A glutamate on one of the target's helices is the landmark of this site: it is a charged residue among largely nonpolar neighbours, and the starting nanobody reaches it with both its framework and CDR3. The target is a DUF1318 domain-containing protein from Sphingomonas.

Target sequence: MIRWAGLLLAAVAGAAVAQGAYFDARAAGQVGERFDGYLGYTQVQPSPRARAQTETINIRRRALYSDLAQRRGASPSEVGITAGCTLLGRVAVGESYMLADGQWRRRSAGQPAPVPDYCTGG

Starting nanobody (VHH): QLQLVESGGGLVQAGGSMRLSCAASGSISFLGMGWHRQAPGKQRELVAAIVGSGTHYDDSVKGRFTISRDNTKNTVYLQMNSLKVEDTAVYYCARGLDPRDFKNYWGQGTQVTVSS

In silico complex, binder last:
Amino acid sequence: MIRWAGLLLAAVAGAAVAQGAYFDARAAGQVGERFDGYLGYTQVQPSPRARAQTETINIRRRALYSDLAQRRGASPSEVGITAGCTLLGRVAVGESYMLADGQWRRRSAGQPAPVPDYCTGG
Amino acid sequence: QLQLVESGGGLVQAGGSMRLSCAASGSISFLGMGWHRQAPGKQRELVAAIVGSGTHYDDSVKGRFTISRDNTKNTVYLQMNSLKVEDTAVYYCARGLDPRDFKNYWGQGTQVTVSS
Repeated sequence: MIRWAGLLLAAVAGAAVAQGAYFDARAAGQVGERFDGYLGYTQVQPSPRARAQTETINIRRRALYSDLAQRRGASPSEVGITAGCTLLGRVAVGESYMLADGQWRRRSAGQPAPVPDYCTGG
Repeated sequence: QLQLVESGGGLVQAGGSMRLSCAASGSISFLGMGWHRQAPGKQRELVAAIVGSGTHYDDSVKGRFTISRDNTKNTVYLQMNSLKVEDTAVYYCARGLDPRDFKNYWGQGTQVTVSS
């Protein structure tokens, strides 16, 4: 009864929220969610703390995506893009995100979470 | 259930070009769509995707392959140029994974064989 390996995605979403609370660079829009399921930098020179936090999360995400890809007969990139749908839905006002066009944006007040149309299907 | 049928594969010499087509039985206007490939004994890999307003390519095909779609015909294309022997594989069209269960399937695939 585990939907889409639900414990796996719940752990990723929970970790993102918890690290958002301790993750000043993310709250400040200096680190953000990419459509491919990984955190990225909006700044050329992120602080050592921001780099360490970002790399820790991305290493864990890479392992999770690789494991799920094996179980589903998919690629890690495809899993990352799909997980990105959930993660983009959790981008808070003031946080940064990058969609498939490669451009960084910040979620503004009044804007819904930046979940692309392909994440909800037709 | 959306049905996807690939076509356009075959034998081609290295350096050549080929265009694959993927006909969908229903609307693909709001779907992420992609091309995957699987060589014998290897895992299926994502080759190219159209997701929202952007495209994504595997590094091994960047600059050589182009994904496109015609939503009025419910068709996705993969234009493959400068083909290499390592591009030999069965190519599958797929919609993006369902975020709830991460399942993908669809399409029976079309064989692309690149001879040296």

Every structure and every change in binding described here is computed, and none is measured. Numbering runs sequentially along each chain, with no antibody scheme, and all swaps are in the binder.

At the start, binder His36 and Asn104 hydrogen-bond to that glutamate, Glu78. Binder Phe102 lies against target Leu9, Leu68, Val79, Thr82 and Ala83, while binder Val51 meets target Phe35 and Tyr118. Each candidate is made from, and compared with, the best design so far, which I call the working design.

Swapping Gly32 to Tyr and Asp101 to Ser is predicted to be deleterious. In the working design, Gly32 in CDR1 just grazes target Tyr118, and Asp101 in CDR3 makes a backbone hydrogen bond to target Arg72. The candidate cannot be placed reliably on the target, so crowding by the new ring is only a possibility.

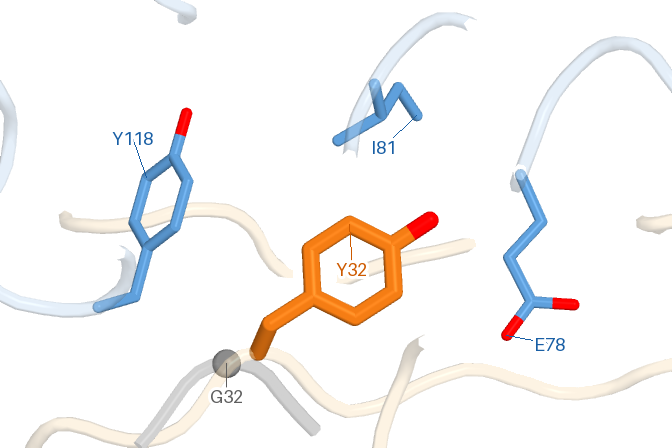
Gly32 to Tyr near target Glu78, Ile81 and Tyr118, with the old residue gray, the new one orange and target residues blue. Only one of the repeated predictions is pictured each time, with dashes for its possible hydrogen bonds; only those that persist from model to model count as bonds in the text.

Arg100 to Ser with Asp101 to Ser also has a deleterious prediction. Arg100 has no consistent partner on the target, and serine could in principle keep the backbone bond at 101. No trustworthy complex emerges, and the old contacts do not explain why.

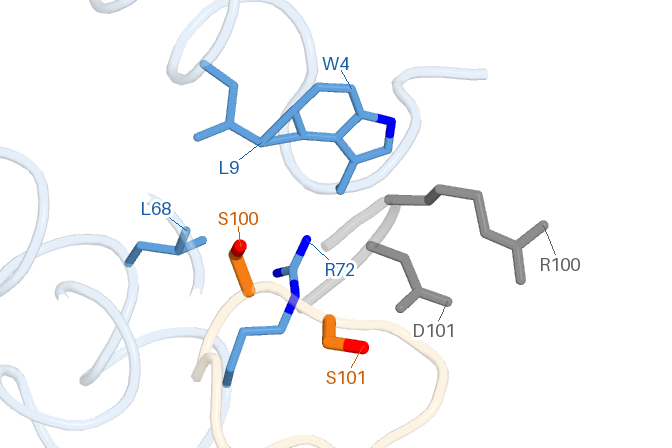
Arg100 to Ser and Asp101 to Ser, overlaid on the earlier pose beside target Trp4, Leu9, Leu68 and Arg72.

The pairing of Asp98 to Asn and Arg100 to Gly is predicted to be deleterious. These CDR3 residues offer little direct contact, with Asp98 only brushing target Thr82, yet the candidate's binding mode is uncertain. Removing two charges and adding a flexible glycine may loosen the loop.

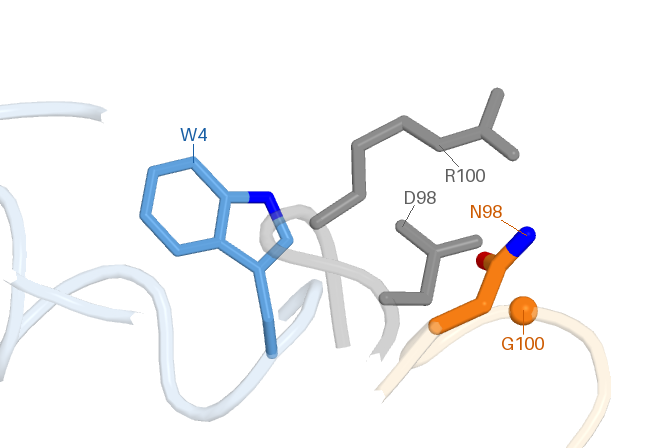
Asp98 to Asn and Arg100 to Gly, superimposed on the earlier pose near target Trp4.

For Gly52 to Val plus Leu97 to Gln, the predicted effect is deleterious. Gly52 in CDR2 sits at the edge of target Tyr118, and Leu97 in CDR3 rests on target Glu78, Val79 and Thr82. The new geometry is unresolved, but a polar amide may suit that contact poorly, or valine may not fit where glycine does.

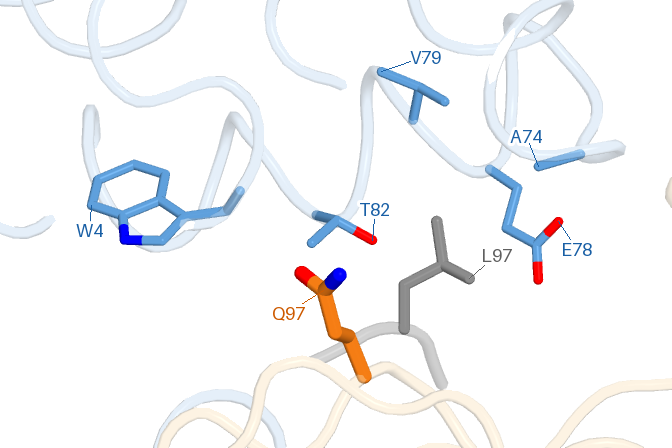
Leu97 to Gln, set on the earlier pose among target Ala74, Glu78, Val79 and Thr82.

Changing Leu31 to Tyr and Phe102 to Thr is predicted to be deleterious. Leu31 touches Gly121 in the target's tail, while Phe102 covers the nonpolar patch around target Leu68 and Val79. Threonine is probably too small to replace that ring, though there is no dependable pose to confirm it.

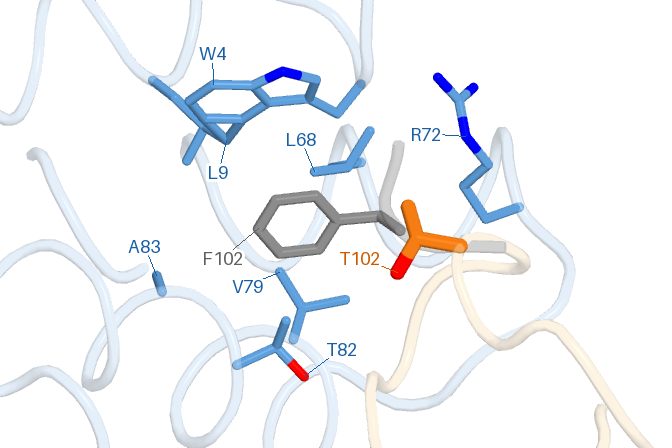
Phe102 to Thr, overlaid on the earlier pose with target Leu9, Leu68, Val79, Thr82 and Ala83.

A candidate with Val51 to Ser and Phe102 to Tyr comes out as deleterious in the prediction. Both swaps put a hydroxyl into a nonpolar contact, one at target Phe35 and Tyr118, the other around target Leu68 and Val79. Burying an unpaired hydroxyl is costly, which could be why no clear docking appears.

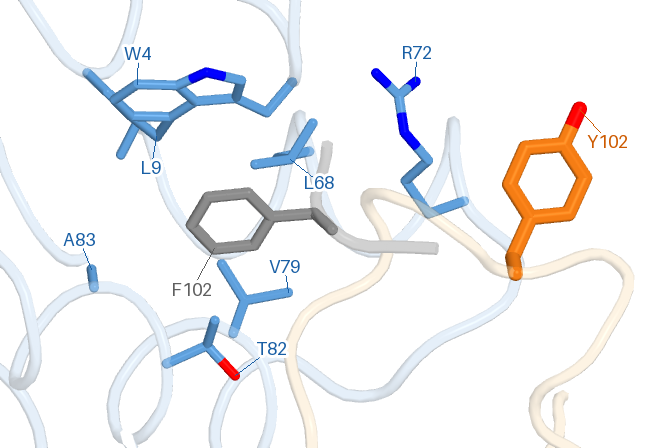
Phe102 to Tyr, placed on the earlier pose near target Leu9, Leu68, Val79 and Ala83.

Pro99 to Ile alongside Phe102 to Tyr is likewise predicted to be deleterious. Pro99 lies against target Thr82 and Cys85 and restricts the CDR3 backbone. This complex is again poorly defined. Tyr102 is a suspect because it recurs, but it is never tested alone.

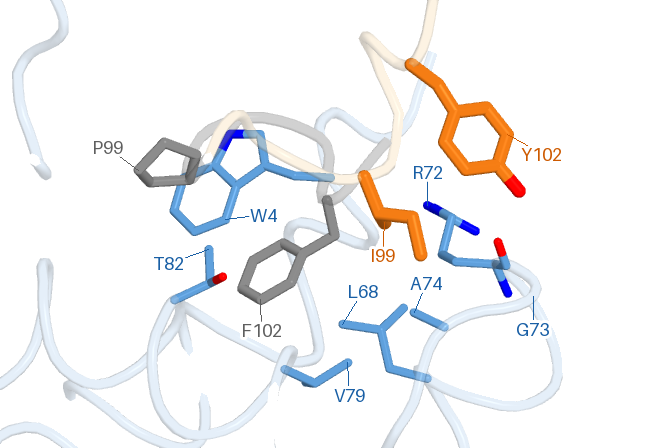
Pro99 to Ile and Phe102 to Tyr, mapped onto the earlier pose by target Leu68, Arg72, Val79 and Thr82.

With Asp101 to Phe and Phe102 to Thr, the prediction is deleterious. In effect, the aromatic ring moves back one place, from the nonpolar patch to the position beside target Arg72. No convincing pose results, which suggests that a neighbouring ring cannot stand in for Phe102.

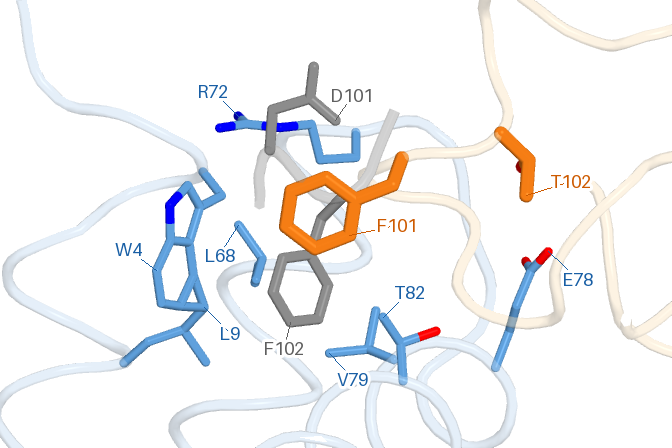
Asp101 to Phe and Phe102 to Thr, shown on the earlier pose with target Leu68, Arg72, Val79 and Thr82.

Taking Val51 to Phe and Gly52 to Phe is predicted to be deleterious. Both original residues are near target Tyr118, and Val51 also meets target Phe35. The candidate's placement is unreliable, but two adjacent rings may be more than this surface can accommodate.

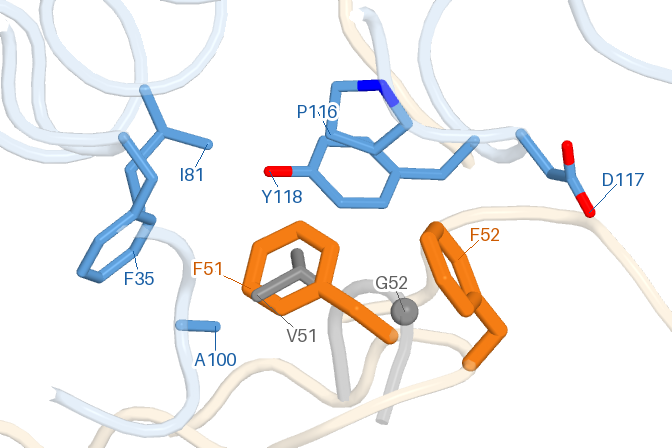
Val51 to Phe and Gly52 to Phe, overlaid on the earlier pose near target Phe35, Ile81, Ala100 and Tyr118.

Val51 to Leu with Gly96 to Leu is predicted to be strongly beneficial. Leu51 keeps target Phe35 and Tyr118 and extends to Ile81 and Ala100. Position 96 in CDR3, previously without a stable contact, now meets target Ile81 and Tyr118, and binder Phe30 shifts from target Asp117 to Gly122. The leucines seem to fill out one hydrophobic cluster from two loops, although their contributions cannot be separated. Both enter the working design.

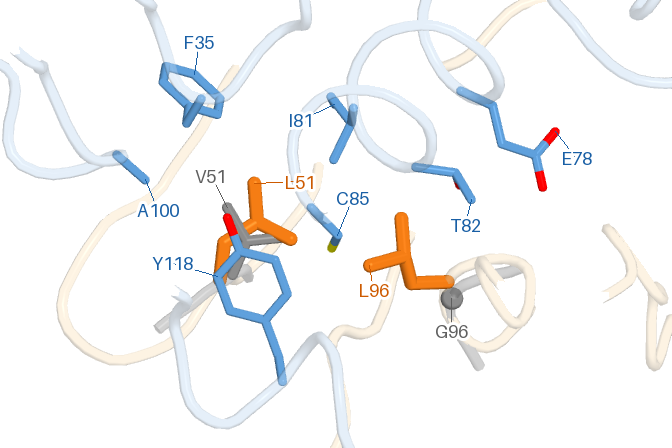
Val51 to Leu and Gly96 to Leu with target Phe35, Ile81, Ala100 and Tyr118.

Gly54 to Arg and Asn104 to Phe together have a strongly deleterious predicted effect. Arg54 presses against target Ala100 and Asp101, which glycine only skims. Asn104, by now just lightly touching target Glu78 and the stretch from Arg72 to Ala74, gives way to a ring with no lasting partner. Binder Phe30 loses target Gly122 and binder Phe102 loses target Leu68, so the cost may lie in disturbed packing elsewhere.

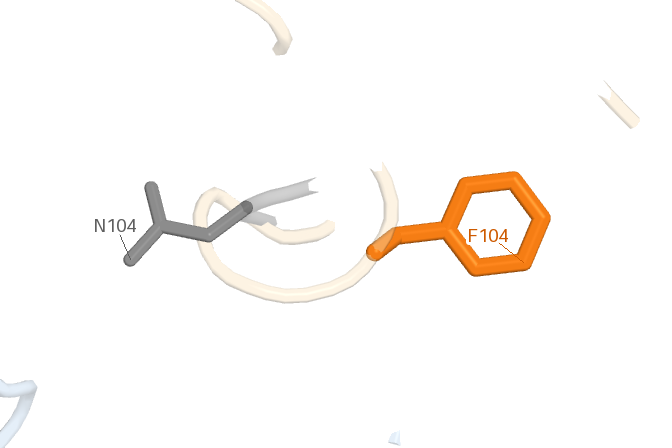
Asn104 to Phe, with the old binder laid onto the new pose and no target residue close enough to draw.

Swapping Phe30 to Lys and Gly54 to Met is predicted to be neutral. Lys30 keeps the contact with target Gly122, and Met54 lies along target Leu99, Ala100 and Asp101. Binder Gln43 gains target Pro76, but Leu51 lets go of target Ala100. The gains and losses may cancel, and neither swap is kept.

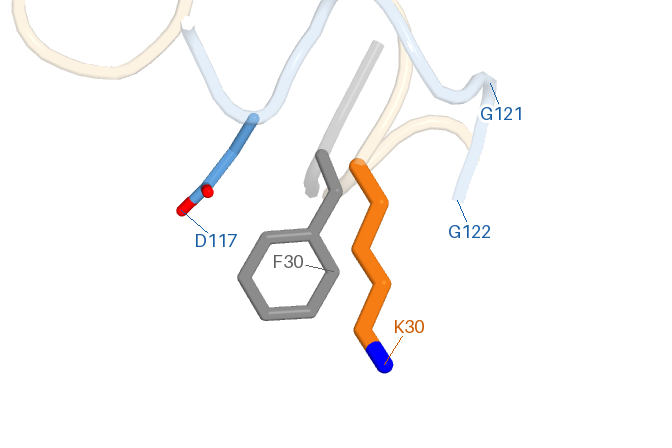
Phe30 to Lys beside target Asp117, Gly121 and Gly122.

For Thr55 to Ile with Asn104 to Arg, the prediction is also neutral. Position 55 stays in marginal contact with target Ala100. Arg104 forms a salt bridge with target Glu78, and binder Trp106 hydrogen-bonds to the backbone of target Gly73. These bonds may only repay the cost of displacing water, and the working design stays as it is.

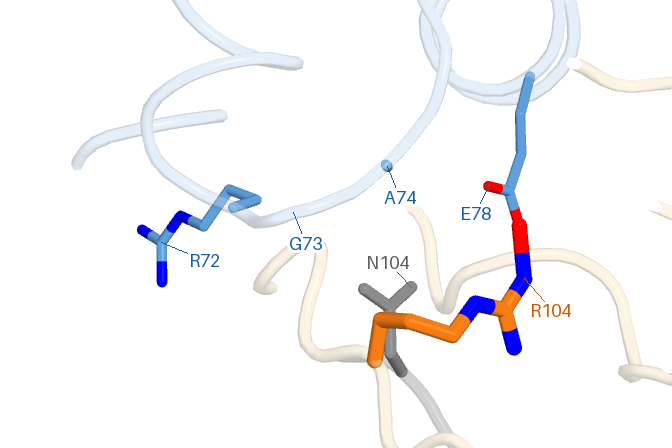
Asn104 to Arg with target Arg72, Gly73, Ala74 and Glu78.

Gly32 to Leu plus Gly54 to Arg is predicted to be strongly deleterious. The glycines sit at the fringe of target Tyr118 and of target Ala100 and Asp101, respectively, and enlarging both leaves no well-defined complex. Methionine is tolerated at 54, so the trouble may be arginine in particular, or bulk at 32.

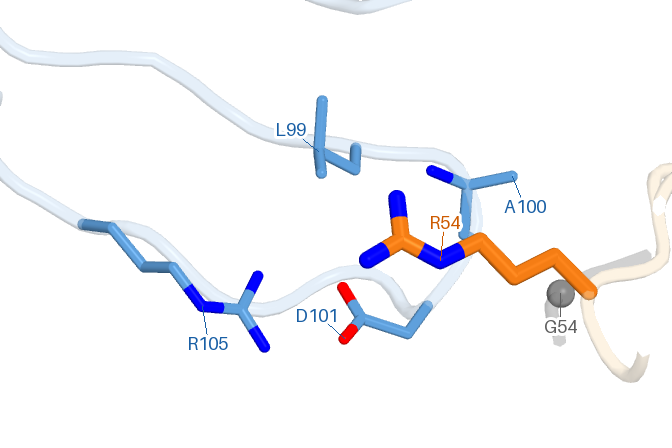
Gly54 to Arg, superimposed on the earlier pose near target Leu99, Ala100, Asp101 and Arg105.

Changing His56 to Tyr and Pro99 to His gives a beneficial prediction. In CDR2, Tyr56 retains the histidine's contacts with target Phe35 and Ile81, and adds packing and a hydrogen bond at Ser77. His99 gives up target Thr82 and Cys85 and merely brushes Trp4, while binder Phe102 picks up target Ala74. The longer reach at 56 is a plausible source of the gain, and both swaps carry forward.

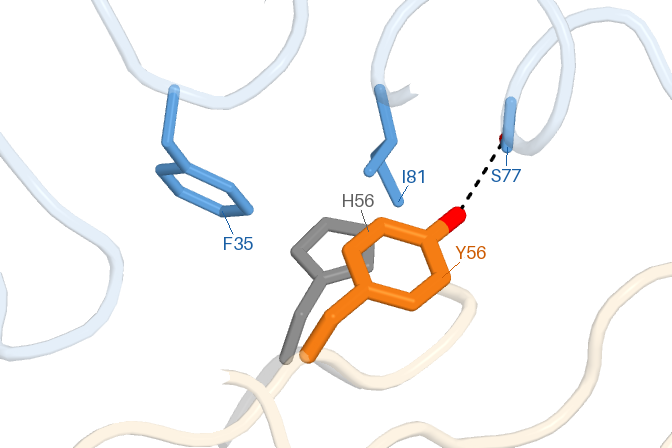
His56 to Tyr beside target Phe35, Ser77 and Ile81.

Returning His99 to Pro while changing Arg100 to Ser is predicted to be neutral. Proline recovers target Thr82 and Cys85, and Ser100 drops a faint contact with target Ala5. Among other trades, binder Leu96 regains target Ile81 and Tyr118 as binder Leu97 loses Tyr118. This suggests that either residue serves at 99 and that Arg100 is dispensable here. The working design keeps His99 and Arg100.

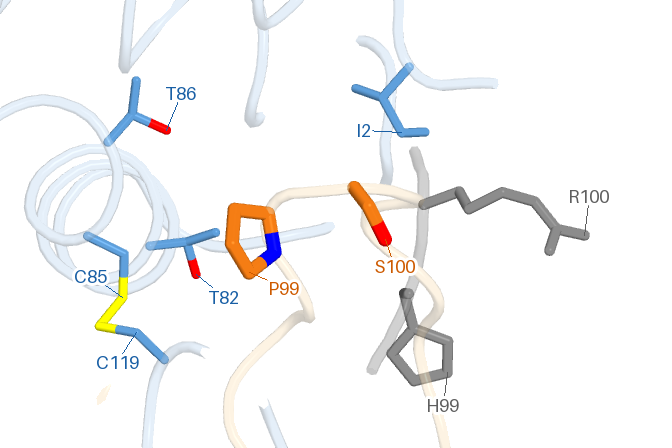
His99 to Pro and Arg100 to Ser near target Thr82, Cys85 and Cys119, with the old binder laid onto the new pose.

The predicted effect of Gly32 to Arg with Arg100 to Phe is strongly deleterious. Arg32 hydrogen-bonds to target Thr82 and leans on Tyr118, and Phe100 reaches target Thr120 and Gly121. However, the binder shifts. Despite new bonds to target Ser75 and Glu78, its Leu97 leaves target Tyr118 and its Phe102 leaves target Ala74 and Val79. The added contacts apparently cannot compensate for that lost packing.

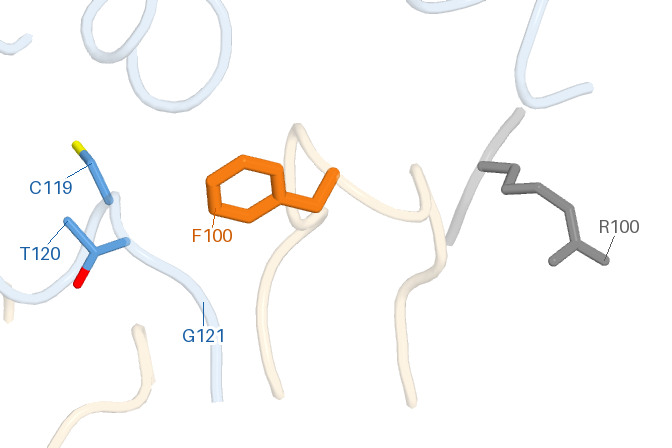
Arg100 to Phe by target Cys119, Thr120 and Gly121, with the old binder overlaid on the new pose.

Tyr56 to Trp with Leu97 to Ile is predicted to be beneficial. Trp56 still covers target Phe35, Ser77 and Ile81, though without the hydrogen bond. Ile97 keeps target Thr82 and Tyr118 and adds Ile81 and Cys85, and binder His99 now hydrogen-bonds to the backbone of target Cys119. A closer nonpolar fit may outweigh the lost bond to Ser77. Both swaps join the working design.

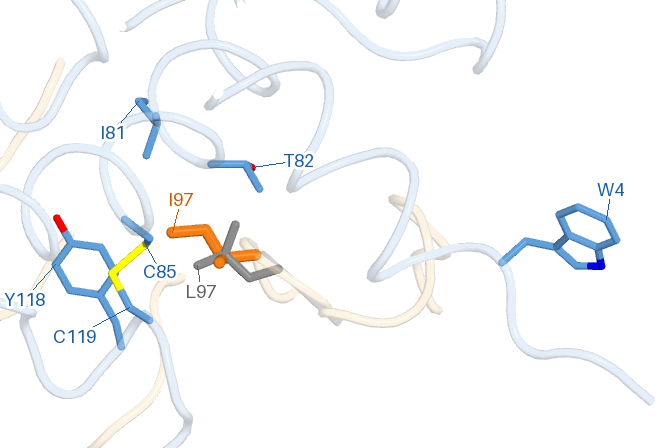
Leu97 to Ile among target Ile81, Thr82, Cys85, Tyr118 and Cys119.

Leu51 to Ile with Trp56 to Tyr has a strongly deleterious prediction. Ile51 touches the same target residues as leucine, while Tyr56 bonds to target Ser77 but loses Phe35 and Ile81. The backbone hydrogen bond between binder Thr55 and target Ala100 disappears, as do Phe102's contacts with target Arg72 and Ala74. Since tyrosine works alongside Leu51 earlier, isoleucine's branch near the backbone may be displacing CDR2, though that swap is not isolated.

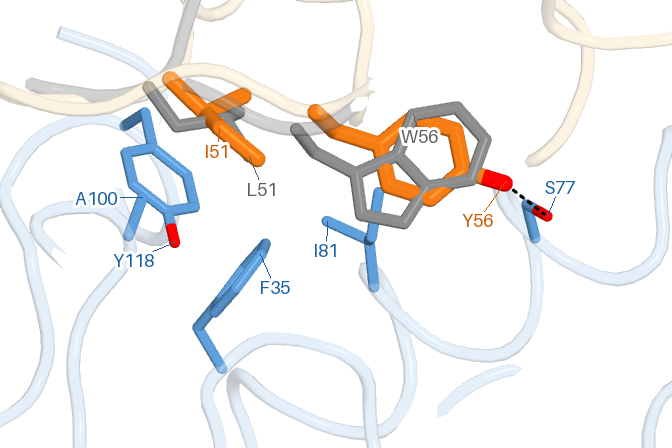
Leu51 to Ile and Trp56 to Tyr with target Phe35, Ser77, Ile81, Ala100 and Tyr118.

The best design overall carries Val51 to Leu, His56 to Trp, Gly96 to Leu, Leu97 to Ile and Pro99 to His. It is predicted to bind far better than the start, and its interface is modelled with confidence.

Final sequence: QLQLVESGGGLVQAGGSMRLSCAASGSISFLGMGWHRQAPGKQRELVAAILGSGTWYDDSVKGRFTISRDNTKNTVYLQMNSLKVEDTAVYYCARLIDHRDFKNYWGQGTQVTVSS

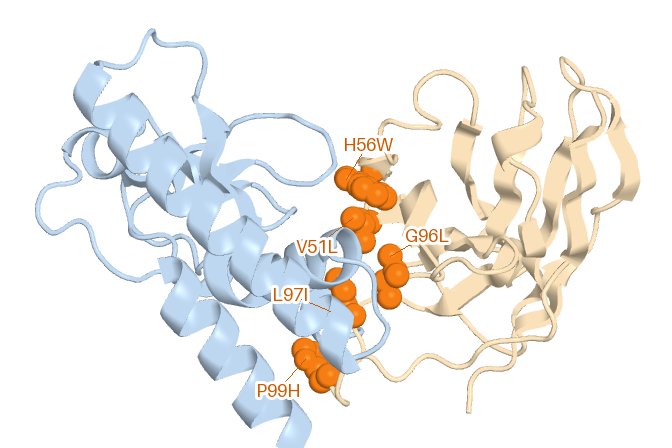
The whole final complex, with the target pale blue, the binder pale orange and side chains that differ from the start as orange spheres.

What the predictions favor against this target is well-fitted hydrophobic coverage of its Phe35, Ile81 and Tyr118. The binder supplies that with leucine at 51, a large aromatic at 56 and isoleucine at 97, accompanied by Leu96, which ends up against target Glu78. Binder Phe102 covers a second patch, around target Leu68, Val79 and Thr82. Hydrogen bonds border this packing, from binder Thr55 to the target's Ala100 backbone, His99 to its Cys119 backbone, and Asn104 to its Glu78. There is some latitude at binder positions 30, 99 and 100, and adding a salt bridge to Glu78 brings no evident predicted gain.

Because the swaps come in pairs, the cautions about single positions are inferences. The predictions favor keeping binder Gly32 and Gly52, and avoiding arginine at 54, threonine or tyrosine at 102, and polar side chains at 51 and 97. Shape seems to matter as much as hydrophobicity, since candidates with phenylalanine or isoleucine at 51 also fare poorly. Above all, they favor added contacts that leave both nonpolar patches covered.